# Fitting a nanobody to a DUF1840 protein

The starting design is a 114-residue nanobody that sits against a largely helical surface of a DUF1840 domain-containing protein from Legionellales.

Target: MITFSSDAYENISYFSDVAKSLLSLMGHSGTVPGAFKAAEVPHALSSLQQGLGQDKNKTSPYPQDNDDESEPQIGLAKRAIPLINMLQAAIKKNCDVMWS

Starting nanobody: QVQLVESGGGLVQAGGSLRLSCAASGSISSYGFAGWYRQAPGKQRELVAAIDLLGTLIYADSVKGRFTLSRDNAKNTVYLQMNSLKPEDTAVYYCNVIKSRPYWGQGTQVTVSS

In silico complex, binder last:
Amino acid sequence: MITFSSDAYENISYFSDVAKSLLSLMGHSGTVPGAFKAAEVPHALSSLQQGLGQDKNKTSPYPQDNDDESEPQIGLAKRAIPLINMLQAAIKKNCDVMWS
Amino acid sequence: QVQLVESGGGLVQAGGSLRLSCAASGSISSYGFAGWYRQAPGKQRELVAAIDLLGTLIYADSVKGRFTLSRDNAKNTVYLQMNSLKPEDTAVYYCNVIKSRPYWGQGTQVTVSS
């Protein structure tokens, strides 16, 4: 478990593989513990959203037959929503974002 | 590269309004982040208002309900409507957009007198 924290938002915990995938999309090496300073958070958010936009398709493929291997990527975009909310809140309040 | 031209600043009485404009040389709708920061004398630069890639509007608490950010993609322009201005809103206002990296305008002075 890796926990993201900011003075702007409640803590968010992810399994380590999910957290490291999100950190990679934000342009970070994925070392733990780590931080984005408040001034770095807008660029991290932009990078995350751009990376998820490549994976993000509002249509889960239809028809939904049982050979859909893209569910983990669709799931990553959905799982990222709380972290996106934290990053937006941190930008609003000029706060760092940390993980451990 | 991205060039940013800010306009609309000036001197205004407390309780008044101003509208800031930031015209970008490239398509602003292709950026992941666009908005306004401000810096008062002796203070750190702070967020005022921004819009992210998903279209989420982000306002600093100090301006929420008084300032409105909008974007005109056809004109490649981001607007900041500032209503109910207070002396503490006095600052240099900077346009910011993020593409591959952050880009900043030159700044426009806003002065609110009592």

All structures and outcomes here are computed predictions, not measurements. Residues are numbered sequentially along each chain, not by an antibody scheme.

The binder's Phe33 (CDR1) rests on target Pro42 and Ile91, and its framework Leu47 also meets Ile91. Its Ile98 (CDR3) covers target Pro42, His43 and Ser46. In CDR2, Asp52, Leu53 and Thr56 engage target Gln49, Gln50 and Gln88, while Ile58 lies against target Gln88 and Lys92. Framework Asp61 forms a salt bridge with that lysine.

## 1. Tyr31Phe+Gly32Asn

Problem: Would the Tyr31Phe+Gly32Asn variant bind more weakly than the starting design, or more strongly?

Solution: More strongly, the prediction says. Binder position 31 has no lasting contact either way. Gly32 only grazes the target, whereas Asn32 hydrogen-bonds to target Gln50, and binder Pro102 now meets target His43. The new amide plausibly helps, but neither mutation is tested alone. Both carry forward as the current lead.

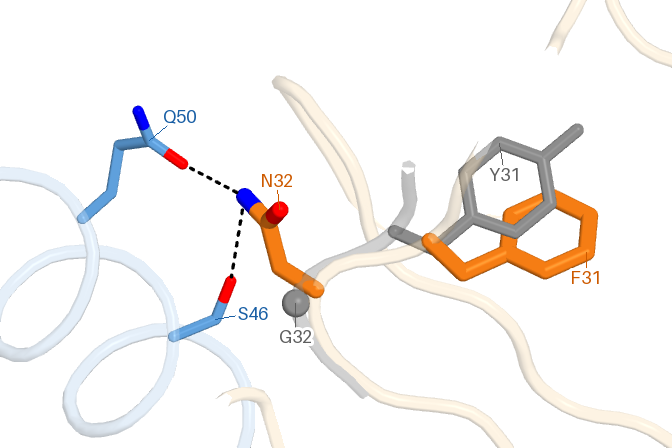
Tyr31Phe+Gly32Asn, with old side chains in gray, new ones in orange, and target Ser46 and Gln50 in blue. Each close-up shows one of several predicted models, with close polar atoms joined by dashes; a bond that most other predictions lack is treated as absent in the text.

## 2. Ile58Pro

Problem: Is the nanobody a worse binder than the current lead after Ile58Pro?

Solution: Yes, it is predicted to bind far worse. Ile58 lies against target Gln88 and Lys92, while the variant has no reliable placement. Proline may both remove packing and distort the backbone.

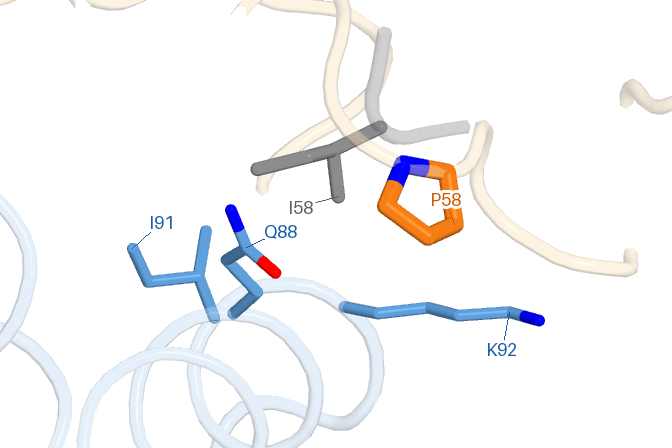
Ile58Pro overlaid on the earlier pose, with target Gln88, Ile91 and Lys92.

## 3. Ile58Ala

Problem: Does Ile58Ala retain, exceed or fall short of the current lead's binding?

Solution: Predicted binding falls far short, again without a dependable pose. Alanine lacks proline's backbone constraints, which suggests that isoleucine's bulk against target Gln88 and Lys92 matters in itself.

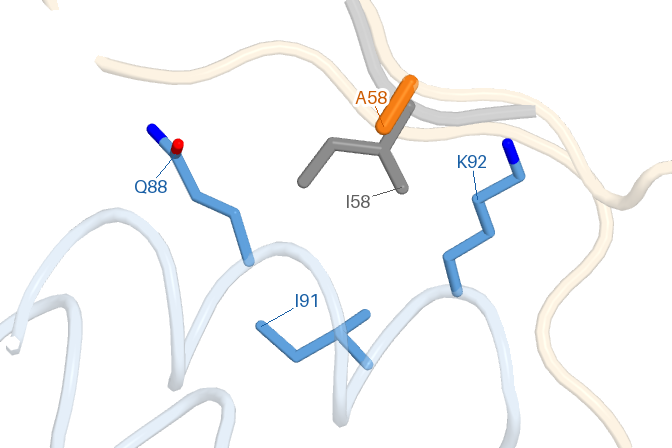
Ile58Ala overlaid on the earlier pose, with target Gln88, Ile91 and Lys92.

## 4. Ile58Asp

Problem: Would ordering Ile58Asp give me a better binder than I have now?

Solution: No, a far worse one is expected, and its position is uncertain. Aspartate could in principle pair with target Lys92, but this spot seems to prefer nonpolar packing.

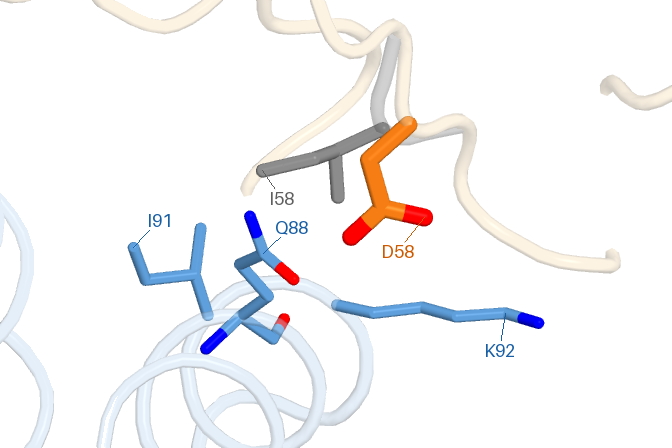
Ile58Asp overlaid on the earlier pose, with target Gln88, Ile91 and Lys92.

## 5. Asp52Glu

Problem: How does Asp52Glu affect the thermodynamic favorability of binding?

Solution: It is predicted to drop sharply. Asp52 hydrogen-bonds to target Gln49 and Gln88, while glutamate yields no convincing complex. The charge is unchanged, so the extra carbon probably misplaces the carboxylate.

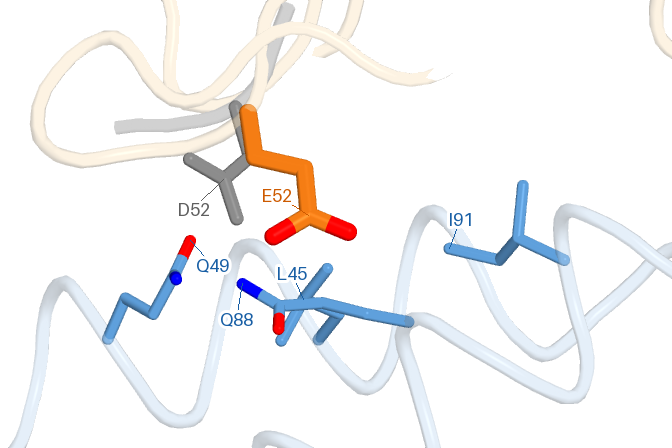
Asp52Glu overlaid on the earlier pose, with target Gln49 and Gln88.

## 6. Phe33Leu+Lys99Ile

Problem: Is Phe33Leu+Lys99Ile predicted to improve on the current lead?

Solution: No, it is a large step backward. Leu33 only skims target Pro42 and Ile91, where phenylalanine rests, and binder Leu54 loses target Gln49. Binder position 99 grazes target Ser46 either way. The missing ring is the likelier cause, though the mutations are not separated.

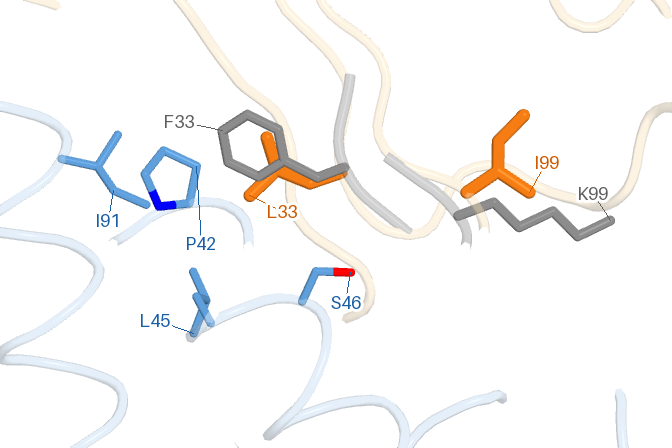
Phe33Leu+Lys99Ile with target Pro42, Leu45, Ser46 and Ile91.

## 7. Leu54Arg

Problem: Would Leu54Arg bind more weakly than the current lead, or more strongly?

Solution: Much more weakly, by prediction. Leu54 leans on target Gln49, but the variant has no trustworthy pose. A positive charge may be unwelcome near target Lys56.

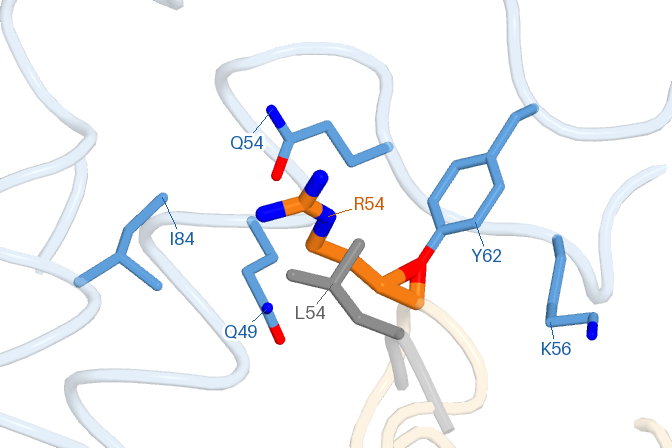
Leu54Arg with target Gln49, Gln54, Lys56 and Ile84.

## 8. Leu53Arg

Problem: Does Leu53Arg make a worse binder than the current lead?

Solution: Yes, modelled binding is far worse. Leu53 packs against target Gln49 and Gln50, and its backbone hydrogen-bonds to Gln49. With arginine the pose is unresolved, perhaps because a long, charged chain cannot reproduce that fit.

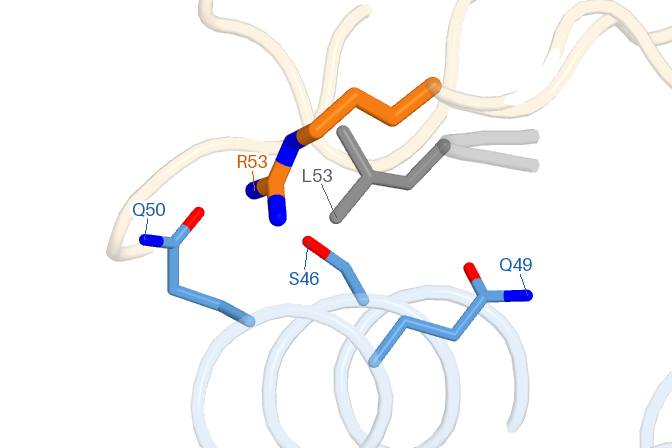
Leu53Arg overlaid on the earlier pose, with target Ser46, Gln49 and Gln50.

## 9. Ser100Asp

Problem: Does Ser100Asp retain, exceed or fall short of the current lead's binding?

Solution: It is predicted to exceed it, and becomes the current lead. Both side chains merely brush target His43, so local contacts do not explain the gain. Elsewhere, binder Leu53 picks up target Gln54 and Asp55, and binder Leu54 also meets Gln54.

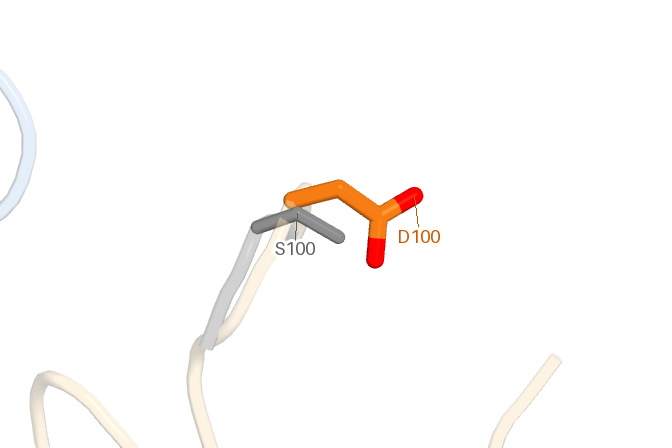
Ser100Asp, with no target residue close enough to draw.

## 10. Ile58Tyr

Problem: Would ordering Ile58Tyr give me a better binder?

Solution: No, the prediction is far worse. In the current lead, Ile58 nestles against target Gln88, Ile91 and Lys92. Tyrosine gives no reliable pose and may simply be too large.

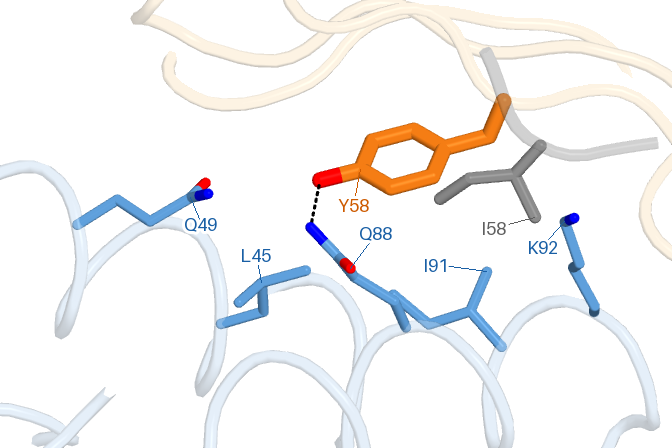
Ile58Tyr with target Gln88, Ile91 and Lys92.

## 11. Phe33Asn+Pro102Tyr

Problem: What does Phe33Asn+Pro102Tyr do to the favorability of binding?

Solution: Computed favorability falls steeply. Phe33 covers target Pro42 and Ile91, and Pro102 meets target His43, but the variant cannot be placed with confidence. Losing the position 33 ring would fit step 6, although either mutation could be responsible.

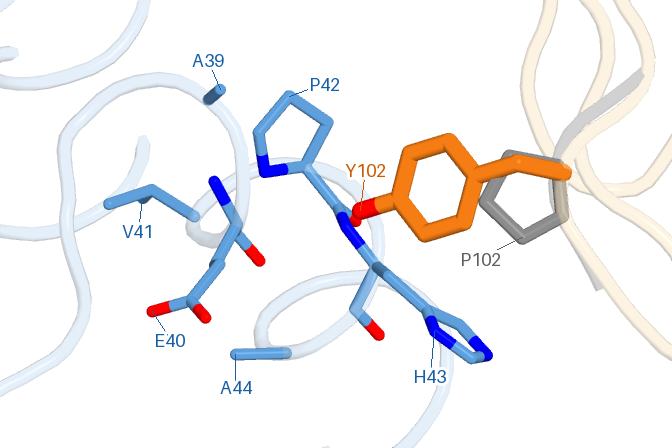
Pro102Tyr overlaid on the earlier pose, with target residues Ala39 through Ala44.

## 12. Leu54Tyr

Problem: Is Leu54Tyr predicted to be an improvement on the current lead?

Solution: Yes, and it is carried forward. Leu54 touches target Gln54, whereas Tyr54 lies against target Gln49 and Ile84. The ring may help by reaching that nonpolar isoleucine. Binder Gln44 also gains a hydrogen bond to target Asn94, while binder Leu53 releases target Gln54 and Asp55.

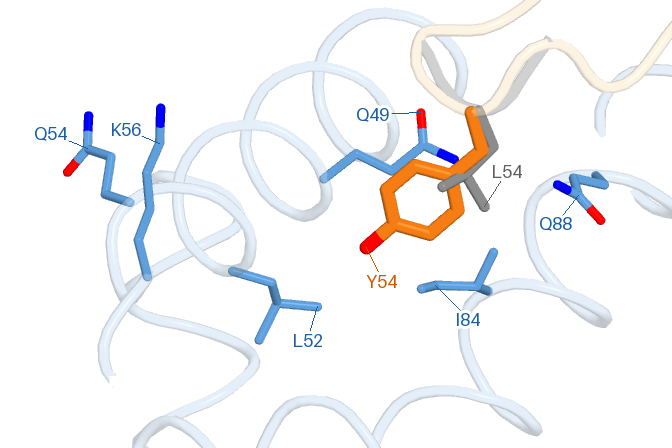
Leu54Tyr with target Gln49, Gln54 and Ile84.

## 13. Tyr54Trp

Problem: Would Tyr54Trp weaken binding or strengthen it?

Solution: Probably neither, as the predictions are roughly equal. Tryptophan keeps target Gln49 and Ile84 and adds target Leu52, to no evident benefit. One ring seems sufficient, and tyrosine stays.

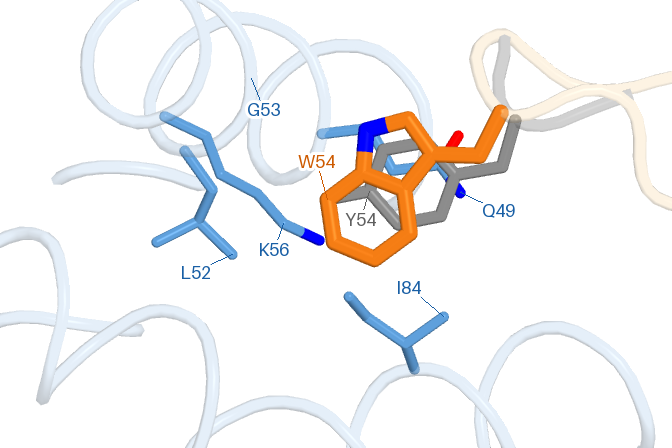
Tyr54Trp with target Gln49, Leu52 and Ile84.

## 14. Ile98Tyr+Arg101Asn

Problem: Is the nanobody a worse binder after Ile98Tyr+Arg101Asn?

Solution: Yes, it is expected to bind far worse. Tyr98 keeps target Pro42 and His43 but loses Ser46, and Asn101 gives up arginine's faint touch on target His43. Binder Ile58 gains target Ile91, but binder Asn32, Gln44 and Pro102 lose target Ser46, Asn94 and His43, respectively. The bulkier ring may disturb the fit, though its effect is not isolated.

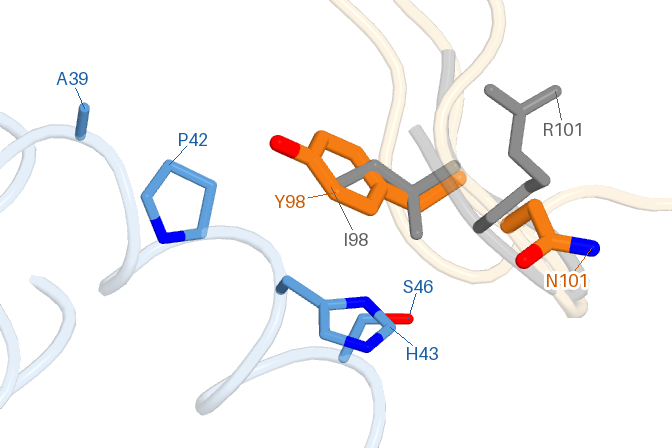
Ile98Tyr+Arg101Asn with target Pro42, His43 and Ser46.

## 15. Leu53Asn

Problem: Does Leu53Asn retain, exceed or fall short of the current lead's binding?

Solution: It falls far short in the prediction. Leucine's hold on target Gln49 and Gln50 disappears, the pose shifts, and binder Asn32 and Gln44 lose hydrogen bonds to target Gln50 and Asn94. Together with step 8, this suggests a need for nonpolar packing here.

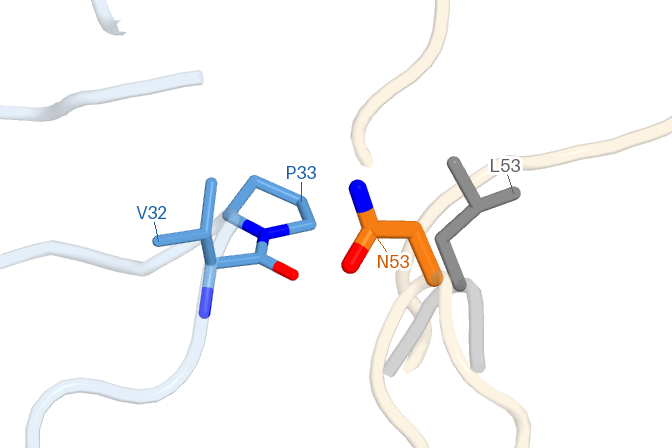
Leu53Asn with the old binder laid onto the new pose, beside target Val32 and Pro33.

## 16. Thr56Tyr

Problem: Would ordering Thr56Tyr get me a better binder than the current lead?

Solution: No, a much worse one is predicted. Compact Thr56 sits against target Gln88, while the variant finds no dependable pose. The ring may crowd this site.

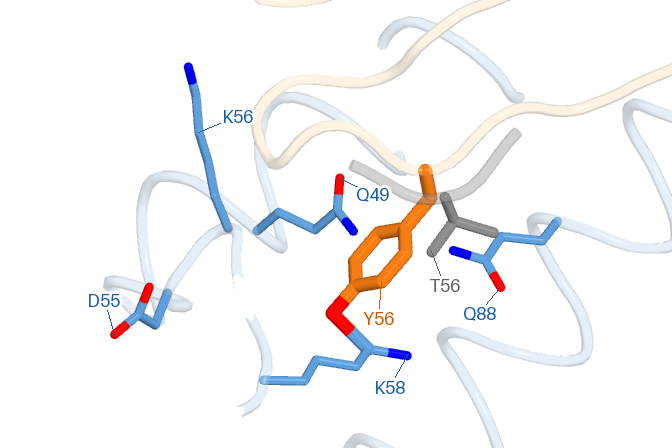
Thr56Tyr with target Gln49, Asp55, Lys56 and Gln88.

## 17. Asp52Ser+Arg101Leu

Problem: How is the favorability of binding affected by Asp52Ser+Arg101Leu?

Solution: It is predicted to fall a long way, leaving the pose uncertain. Arg101 only grazes target His43, whereas Asp52 bridges target Gln49 and Gln88. Losing that bridge is the likelier cause, consistent with step 5, but both mutations may contribute.

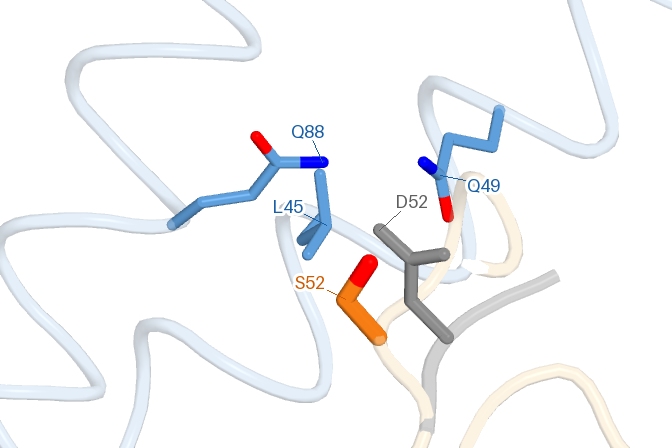
Asp52Ser overlaid on the earlier pose, with target Leu45, Gln49 and Gln88.

## What this target wants

The best design comes from step 12. It carries Tyr31Phe+Gly32Asn+Leu54Tyr+Ser100Asp and is predicted to bind far better than the start, with a confidently modelled interface.

Final nanobody: QVQLVESGGGLVQAGGSLRLSCAASGSISSFNFAGWYRQAPGKQRELVAAIDLYGTLIYADSVKGRFTLSRDNAKNTVYLQMNSLKPEDTAVYYCNVIKDRPYWGQGTQVTVSS

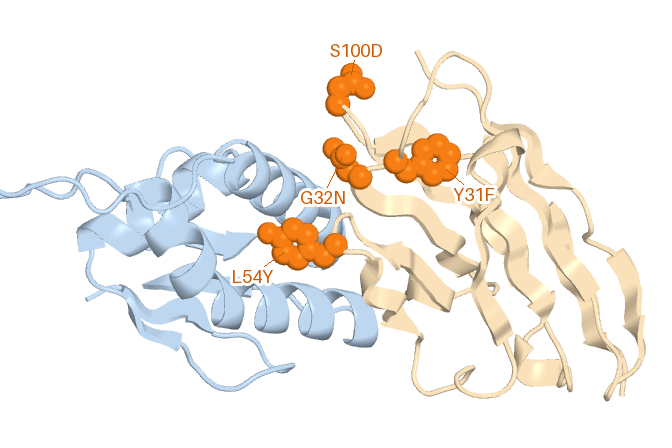
The final complex, with the target pale blue, the binder pale orange, and side chains that differ from the start as orange spheres.

The predictions favor a closely fitted CDR2. Binder Asp52 supplies a short carboxylate between target Gln49 and Gln88, supported by the binder's nonpolar Leu53, compact Thr56 and branched Ile58. At binder position 54, either tyrosine or tryptophan reaches target Ile84.

Around this core, they favor keeping the binder's hydrophobic Phe33, Leu47 and Ile98 over the patch containing target Pro42 and Ile91, with binder Pro102 against target His43. Polar contacts complete the final model: binder Asn32 with target Ser46 and Gln50, binder Gln44 with target Asn94, and binder Asp61 with target Lys92 and Lys93. Binder Asp100 is favored too, for unclear reasons.

The binder changes to avoid, by these predictions, are lengthening Asp52, putting arginine at 53 or 54, making 53 polar, placing tyrosine at 56 or 58, and trading Ile58 for proline, alanine or aspartate. Replacing Phe33 or Ile98 also looks risky, though that evidence comes only from paired mutations.